# Reshaping a minibinder for an adenine methyltransferase

The target is an adenine methyltransferase from Pseudomonadota.

Target sequence: MYTPDWCAQDMLDWFKPCGKVLDPCKGAGAFFDKMPDGAEWCEIREGRDFFEWREPMNWIVSNPPYSNFRVFLNHSFTVADNIVYLVPVKNVFSAYGMLKEVKEYGGIAGIRLYGGGARVGFPMGNAIGAVHFKRGHSGPCEMTHYTPNVGGNRLAPTQEQR

Starting binder: SSRQNRANAAEVRELERRLETADTPIAFIGTVNDMVVLYRRIAASGDRSPAARRNMAELSRLIRRGIKVIERFDGGEHARHFRERLARA

Backbone model:
């Protein structure tokens, strides 16, 4: 699962996870490497299975595999009070059963839209966004958007941000 | 050890009770997940005693029953997930 560096950075800057923070599918560390000190992580290829994680967390922020998204989300509901997942937004709203589970957990507090397009790292043309699921949320959903500046420059390979 | 196997057996009984009383999808699926976690822990322990085998057999039965219920309301995503995790135990 690929997450553009600018997108991971914007998600962390915007949602500002605090307290006990978990990246449940660390991969190459696009989110974890930007998280506050003391953040936790899971990655099955490194022997840390998120589905065995039981410690309550304040925030989960990541980009889970789309083919397993509902399973990741459902377990996340048992773990954290705030969950921010990068996802094709329609995948959250297109399944009646998923919306029932979201309502059981609380609700969607916000969506930050990034759009789609190969130039910005989302090649399928889907409307990609960060969706904030919040335990017990019954209020409105705040919708915002962000676009990186990748216009007429050469395909702006991510500069080493090390 | 026989103490660990008695503790595991008690946990299996509690998980069965939780499965029978779960009244939401999150609670039901979460209980099946906890059953899979326990099953895999017993498998990883290397304990091959009759008591450990009984606990694993009972968990397998409960997990399969839970998967069938989940398939009726989930479109198969969780069922596939749990079947894969069992196969790797």
């Amino acid at each position: 699962m690929y997450t553009p560096d600018w997108c991971a950075q914007d998600m962390l800057d915007w949602f500002k996870p605090c307290g006990k923070v978990l990246d449940p599918c660390k991969g190459a560390g696009a989110f974890f490497d930007k998280m506050p000190d003391g953040a936790e992580w899971c990655e099955i290829r490194e022997g840390r299975d998120f589905f065995e994680w039981r410690e309550p967390m304040n925030w989960i922020v990541s980009n889970p595999p789309y083919s397993n998204f509902r399973v990741f989300l459902n377990h996340s509901f048992t773990v954290a009070d705030n969950i921010v997942y990068l996802v094709p937004v329609k995948n959250v709203f297109s399944a009646y059963g998923m919306l029932k589970e979201v309502k059981e957990y609380g609700g969607i507090a916000g969506i930050r839209l990034y759009g789609g397009g190969a130039r910005v790292g989302f090649p399928m043309g889907n409307a990609i966004g960060a969706v904030h699921f919040k335990r017990g949320h019954s209020g409105p959903c705040e919708m915002t958007h962000y676009t990186p500046n990748v216009g007429g420059n050469r395909l702006a390979p991510t500069q080493e941000q090390r | 050890s026989s103490r660990q196997n008695r503790a595991n057996a008690a946990e299996v009984r509690e998980l069965e009770r939780r499965l029978e009383t779960a009244d939401t999808p999150i609670a039901f699926i979460g209980t099946v997940n906890d059953m899979v976690v326990l099953y895999r822990r017993i498998a990883a322990s290397g304990d091959r005693s009759p008591a450990a085998r009984r606990n694993m057999a009972e968990l397998s039965r409960l997990i399969r029953r839970g998967i069938k219920v989940i398939e009726r309301f989930d479109g198969g995503e969780h069922a596939r997930h749990f079947r894969e995790r069992l196969a790797r135990a």

Every structure and binding outcome here is a computed prediction, with no experimental measurement behind it.

## Helices 2 and 4

Does R40Y make this binder a weaker binder of the target? Yes, it is predicted to be far weaker. The binder's Arg40, on helix 2, forms a salt bridge with target Glu52, whereas tyrosine only grazes that glutamate. Losing a positive charge beside an acidic residue may contribute. The starting design remains the incumbent, the best so far.

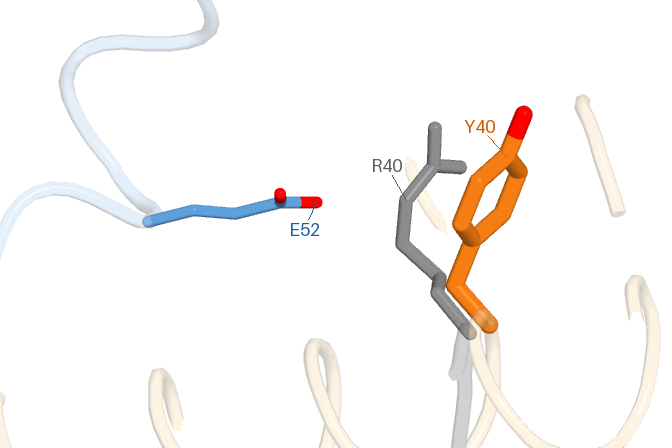
R40Y beside target Glu52, with the old side chain in gray, the new one in orange and the target in blue. Dashes in these pictures mark polar contacts in a single prediction; the text goes by what most predictions agree on, which may be fewer bonds.

Do I29E, D74E and E77Q together make a better or a worse binder? A much worse one, by prediction. In the incumbent, Ile29 rests against target Asn74, Asp74 pairs with target Arg70, and Glu77 lies on target Val71. The mutant cannot be placed reliably on the target, so no single change can be blamed, and none is kept.

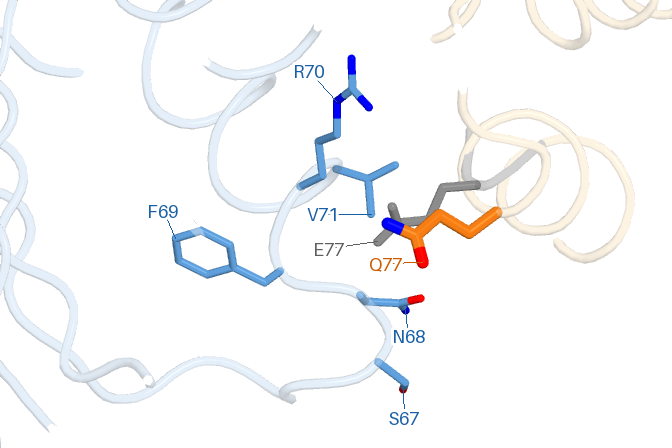
E77Q with target Ser67, Asn68, Phe69, Arg70 and Val71.

Would ordering H81Y give you a better binder than you have now? No, expect a worse one. The binder's His81, on helix 4, sits against target Phe51 and Val71. Tyrosine keeps both and reaches target Asn68. Elsewhere, binder Arg80 and Arg85 gain polar contacts while Arg40 loses its salt bridge. These contacts do not clearly explain the decline, though the larger ring may fit less comfortably.

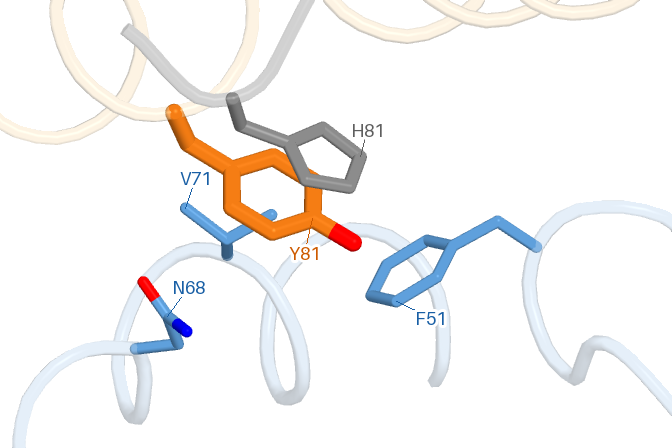
H81Y with target Phe51, Asn68 and Val71.

If I26M, V37F and F73W were made, would binding suffer? Yes, predicted binding suffers badly. The binder's Ile26 nestles among target Phe77, Glu101, Glu104 and Tyr105, its Val37 leans on target Glu52, and its Phe73 skims target Arg70. Longer or bulkier side chains might crowd these sites, but the mutant has no dependable bound structure to confirm that.

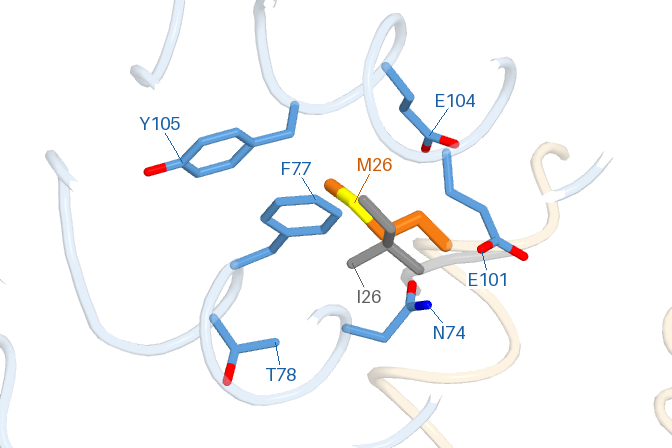
I26M among target Phe77, Glu101, Glu104 and Tyr105.

Do N33L and E77L weaken the binder? Yes, greatly, in the prediction, and its position on the target becomes uncertain. The binder's Asn33 hydrogen-bonds to the backbone of target Phe51, which a leucine side chain cannot do. That is a plausible cost, although this mutant cannot separate it from replacing binder Glu77 beside target Val71.

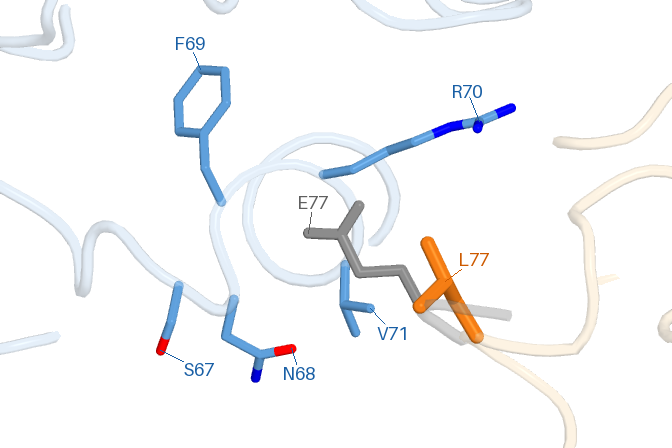
E77L with the target stretch from Ser67 to Val71.

Does E77I alone turn this into a better or a worse binder? Neither; predicted binding stays comparable. The binder's Glu77 lies against target Val71, while isoleucine only brushes Val71 and Arg70. That packing therefore seems to contribute little. With nothing gained, the incumbent stays.

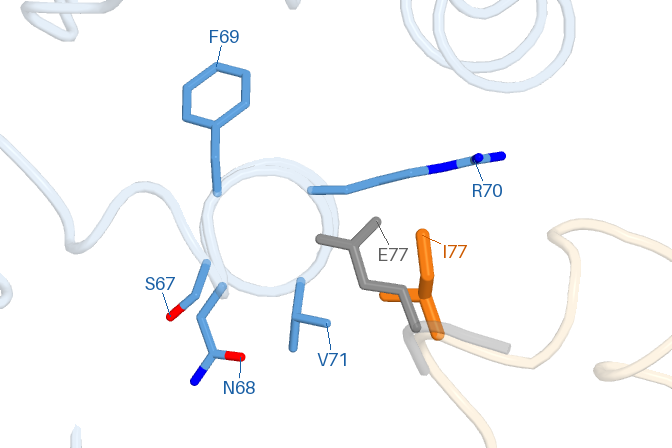
E77I near target Arg70 and Val71.

Would ordering E77Y with H81D get you a better binder? No, a far worse one is predicted, with no trustworthy bound arrangement. Binder position 77 has tolerated one substitution, so suspicion leans toward Asp81, which puts a short, charged side chain where histidine covered target Phe51 and Val71. A bulky Tyr77 could also be responsible.

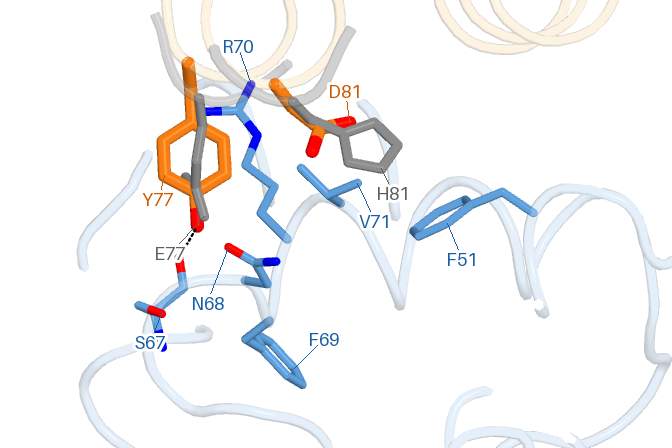
E77Y and H81D with target Phe51, Asn68, Arg70 and Val71.

## The start of helix 2 and the far end of helix 4

If P25S and F82Y were made, would binding suffer? No, predicted binding actually improves. The binder's Pro25 hardly meets target Glu101 and Glu104, but serine hydrogen-bonds to target Lys100 and Glu104 and adds a backbone bond to Glu104. Unlike proline, it offers both a hydroxyl and a backbone NH. Binder Tyr82 lightly touches target Phe51 and Val71, where phenylalanine had no lasting contact.

Either change could supply the gain, and both pass into the new incumbent. Binder His78 also gains a hydrogen bond to target Glu101, and Arg85 a salt bridge to target Asp49. Binder Thr24 loses its hydrogen bond and Arg40 its salt bridge, which suggests that losing this bridge does not fully explain R40Y.

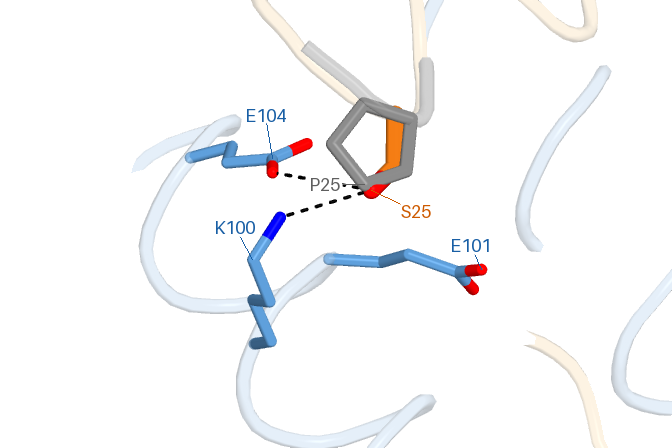
P25S with target Lys100, Glu101 and Glu104.

Do F73Y, R80P and R85M make the new incumbent weaker? Yes, far weaker, as modelled. Binder Met85 trades the salt bridge with target Asp49 for packing against Phe51, Pro80 gives up a faint contact with target Ser67, and Tyr73 just reaches target Arg70 and Glu101. The binder shifts, shedding contacts at Asp74 and His78. Proline may distort helix 4, but its effect is not isolated.

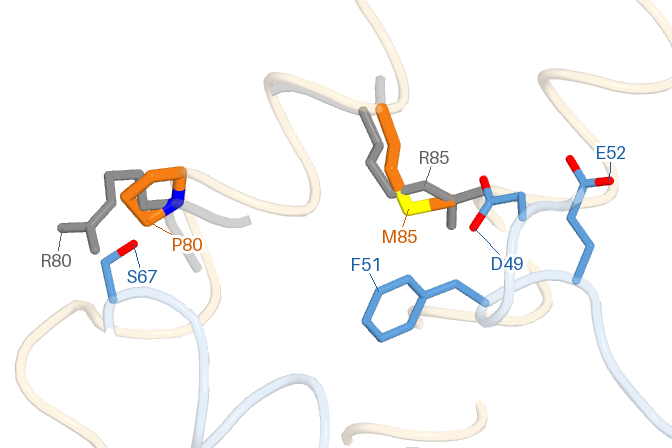
R85M and R80P with target Asp49, Phe51, Glu52 and Ser67.

Can you judge whether I26V with D34K makes a better or a worse binder? The prediction is a much worse one. At binder position 26, the smaller valine loses target Tyr105 while keeping the other neighbours. At position 34, lysine replaces a salt bridge to target Arg54 with two positive charges close together. Looser packing and repulsion are both credible causes.

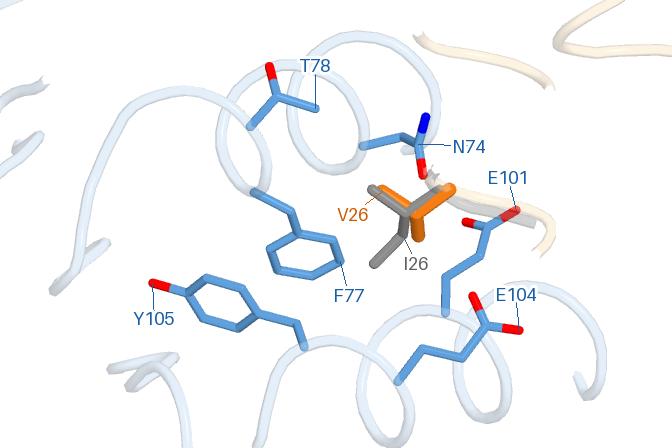
I26V among target Phe77, Glu101, Glu104 and Tyr105.

Would ordering Y82W improve on what you have? No, it is expected to bind far worse. The binder's Tyr82 skims target Phe51 and Val71, and tryptophan retains only the first. Farther away, binder Ile26 loses target Glu101, and Asp74 its bridge to target Arg70. The larger ring may disturb how the binder's helices sit together.

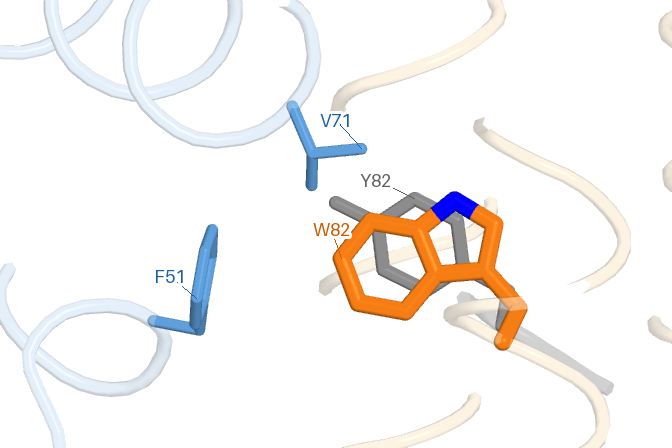
Y82W with target Phe51 and Val71.

## The face of helix 2 and the loop before helix 4

If V37A and D74T were made, would binding suffer? Yes, severely, by prediction. In the incumbent, Val37 lies against target Glu52 and Arg54, while Asp74 pairs with target Arg70 and sits near the like-charged Glu101. Alanine offers less surface and threonine has no charge, but the mutant's placement is too uncertain to tell which matters.

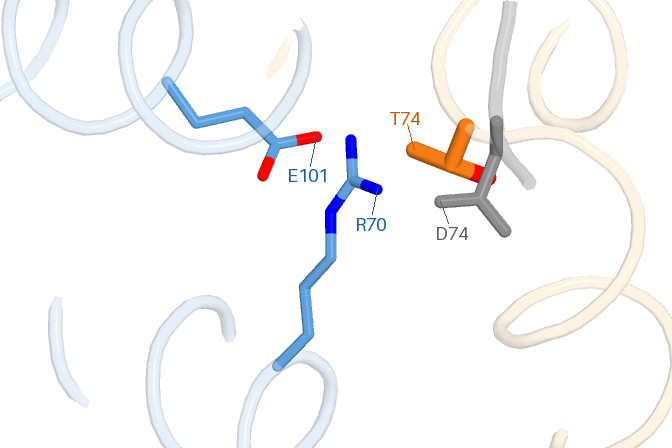
D74T with target Arg70 and Glu101.

Does D34Q make this a weaker binder? No, computed binding is essentially unchanged, and the incumbent keeps Asp34. Glutamine gives up the packing and salt bridge with target Arg54 for a glancing contact, so the bridge appears dispensable. The earlier decline with I26V and D34K thus more likely reflects the added positive charge, the smaller valine, or both.

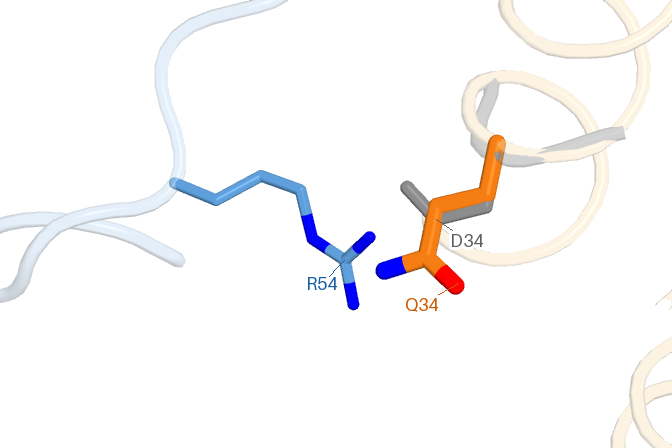
D34Q beside target Arg54.

Is the binder better or worse with I29T and G75A? Far worse, according to the prediction. Binder Ile29 presses against target Asn74, which the smaller, more polar threonine scarcely reaches. Ala75 loses glycine's slight contact with target Arg70 and may restrict the binder's loop. Hydrogen bonds from binder Ser25 and His78 also disappear, so either change may unsettle the wider interface.

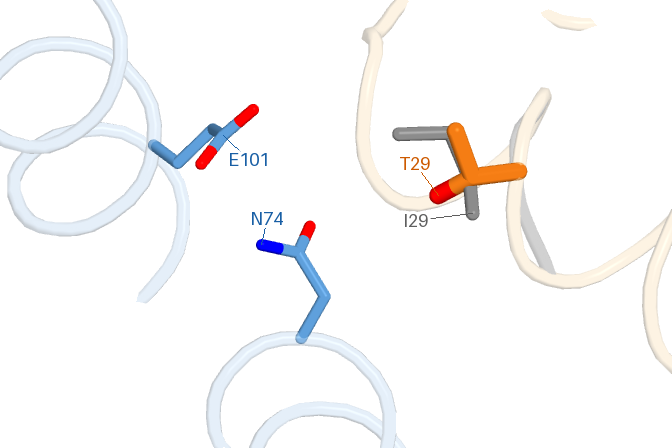
I29T with target Asn74 and Glu101.

Would ordering I26D with R80T give you a better binder? No, a far worse one is predicted, and no convincing complex emerges. Binder Arg80 only brushes target Ser67, whereas Ile26 is closely surrounded. Aspartate there would bring a negative charge next to target Glu101 and Glu104 and withdraw nonpolar surface from Phe77 and Tyr105, making it the likelier cause.

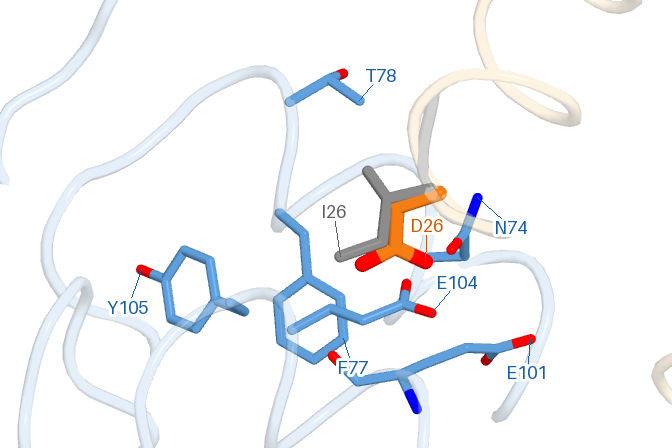
I26D, laid onto the incumbent's pose, among target Phe77, Glu101, Glu104 and Tyr105.

## In and around the contact surface

If I67L were made, would binding suffer? No, it is predicted to improve, and this mutant becomes the incumbent. Neither side chain at binder position 67, on helix 3, keeps contact with the target. Binder Phe73 gains a backbone hydrogen bond to target Arg70, while Asp74 loses its salt bridge, Glu77 its packing on Arg70, and His78 its bond to target Glu101. These exchanges do not explain the gain, which may come from packing within the binder.

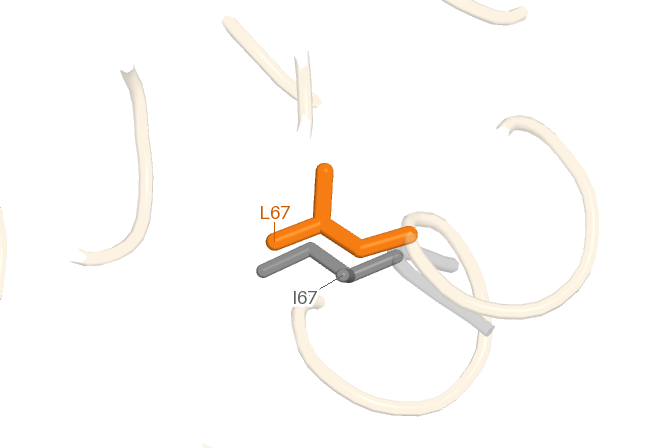
I67L, with no target residue close enough to be drawn.

Do N33S and V37G make the binder weaker? Yes, predicted binding is weaker, so neither is kept. Binder position 33 exchanges its hydrogen bond to the backbone of target Phe51 for a backbone bond to target Arg54. Gly37 keeps only a trace of valine's contact with target Glu52, and glycine tends to destabilize helices. Binder Arg85 gains contacts, apparently too little to compensate.

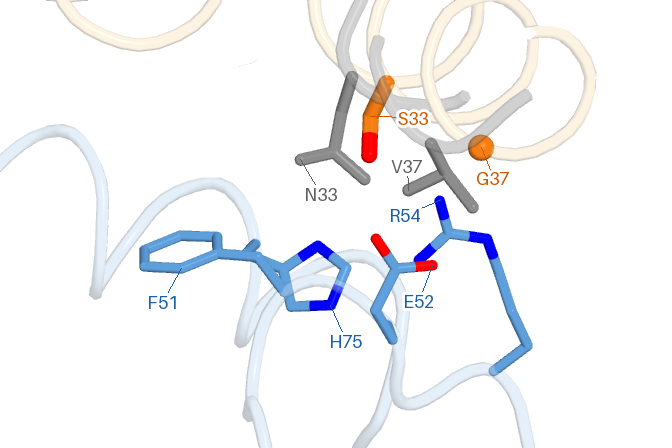
N33S and V37G with target Phe51, Glu52, Arg54 and His75.

Do T21S, G75R and A89S make a better or a worse binder? A better one, by prediction, and all three are carried forward. Binder positions 21 and 89 have no persistent target contact before or after, and Arg75 grazes target Arg70 as glycine did. Binder His78 stops packing against Arg70. The contacts leave this improvement unexplained, and no single change can claim it.

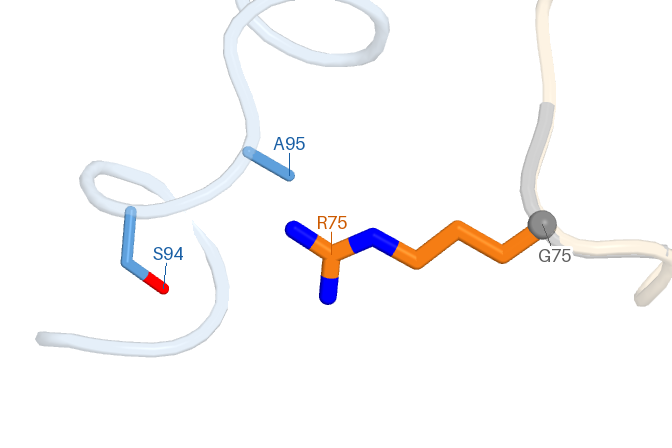
G75R with target Ser94 and Ala95.

## The whole interface

This last mutant is the best design overall. It carries T21S, P25S, I67L, G75R, F82Y and A89S, and is predicted to bind far better than the start, with a confidently modelled interface.

Final binder: SSRQNRANAAEVRELERRLESADTSIAFIGTVNDMVVLYRRIAASGDRSPAARRNMAELSRLIRRGLKVIERFDRGEHARHYRERLARS

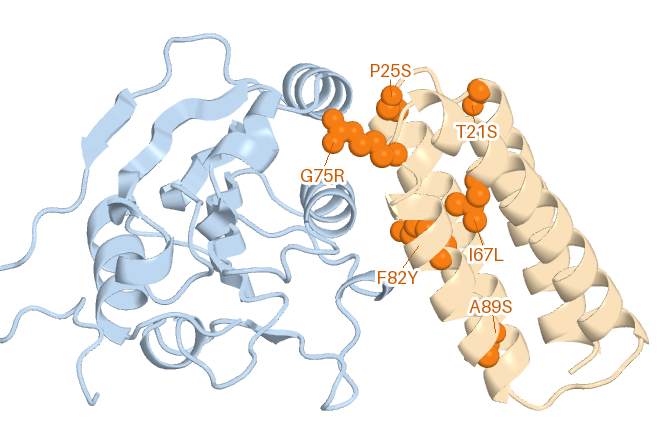
The final complex, with the target in pale blue, the binder in pale orange and side chains that differ from the start as orange spheres.

The predictions favor a binder that grips this target with helices 2 and 4. On helix 2, they favor branched nonpolar side chains: Ile26 against target Phe77, Glu104 and Tyr105, Ile29 against target Asn74, and Val37 against target Glu52. Alongside these belong hydrogen-bond donors, Ser25 for target Glu104 and Asn33 for the backbone of target Phe51. Each of these preferences is inferred from mutants carrying several changes.

On helix 4, the predictions favor histidine over tyrosine at binder position 81, against target Phe51 and Val71, and tyrosine over tryptophan at 82. The best design also keeps His78 against target Val71 and Asn74, and Arg85 paired with target Asp49. Elsewhere in the binder, Arg40 is preferred to tyrosine and Leu67 to isoleucine, while positions 34 and 77 each tolerate an uncharged replacement.

The changes to avoid, on the same predicted and often shared evidence, are smaller or acidic residues at binder positions 26 and 29, much smaller or bulkier ones at 37, an acid at 81, a positive charge at 34 facing target Arg54, and proline within helix 4.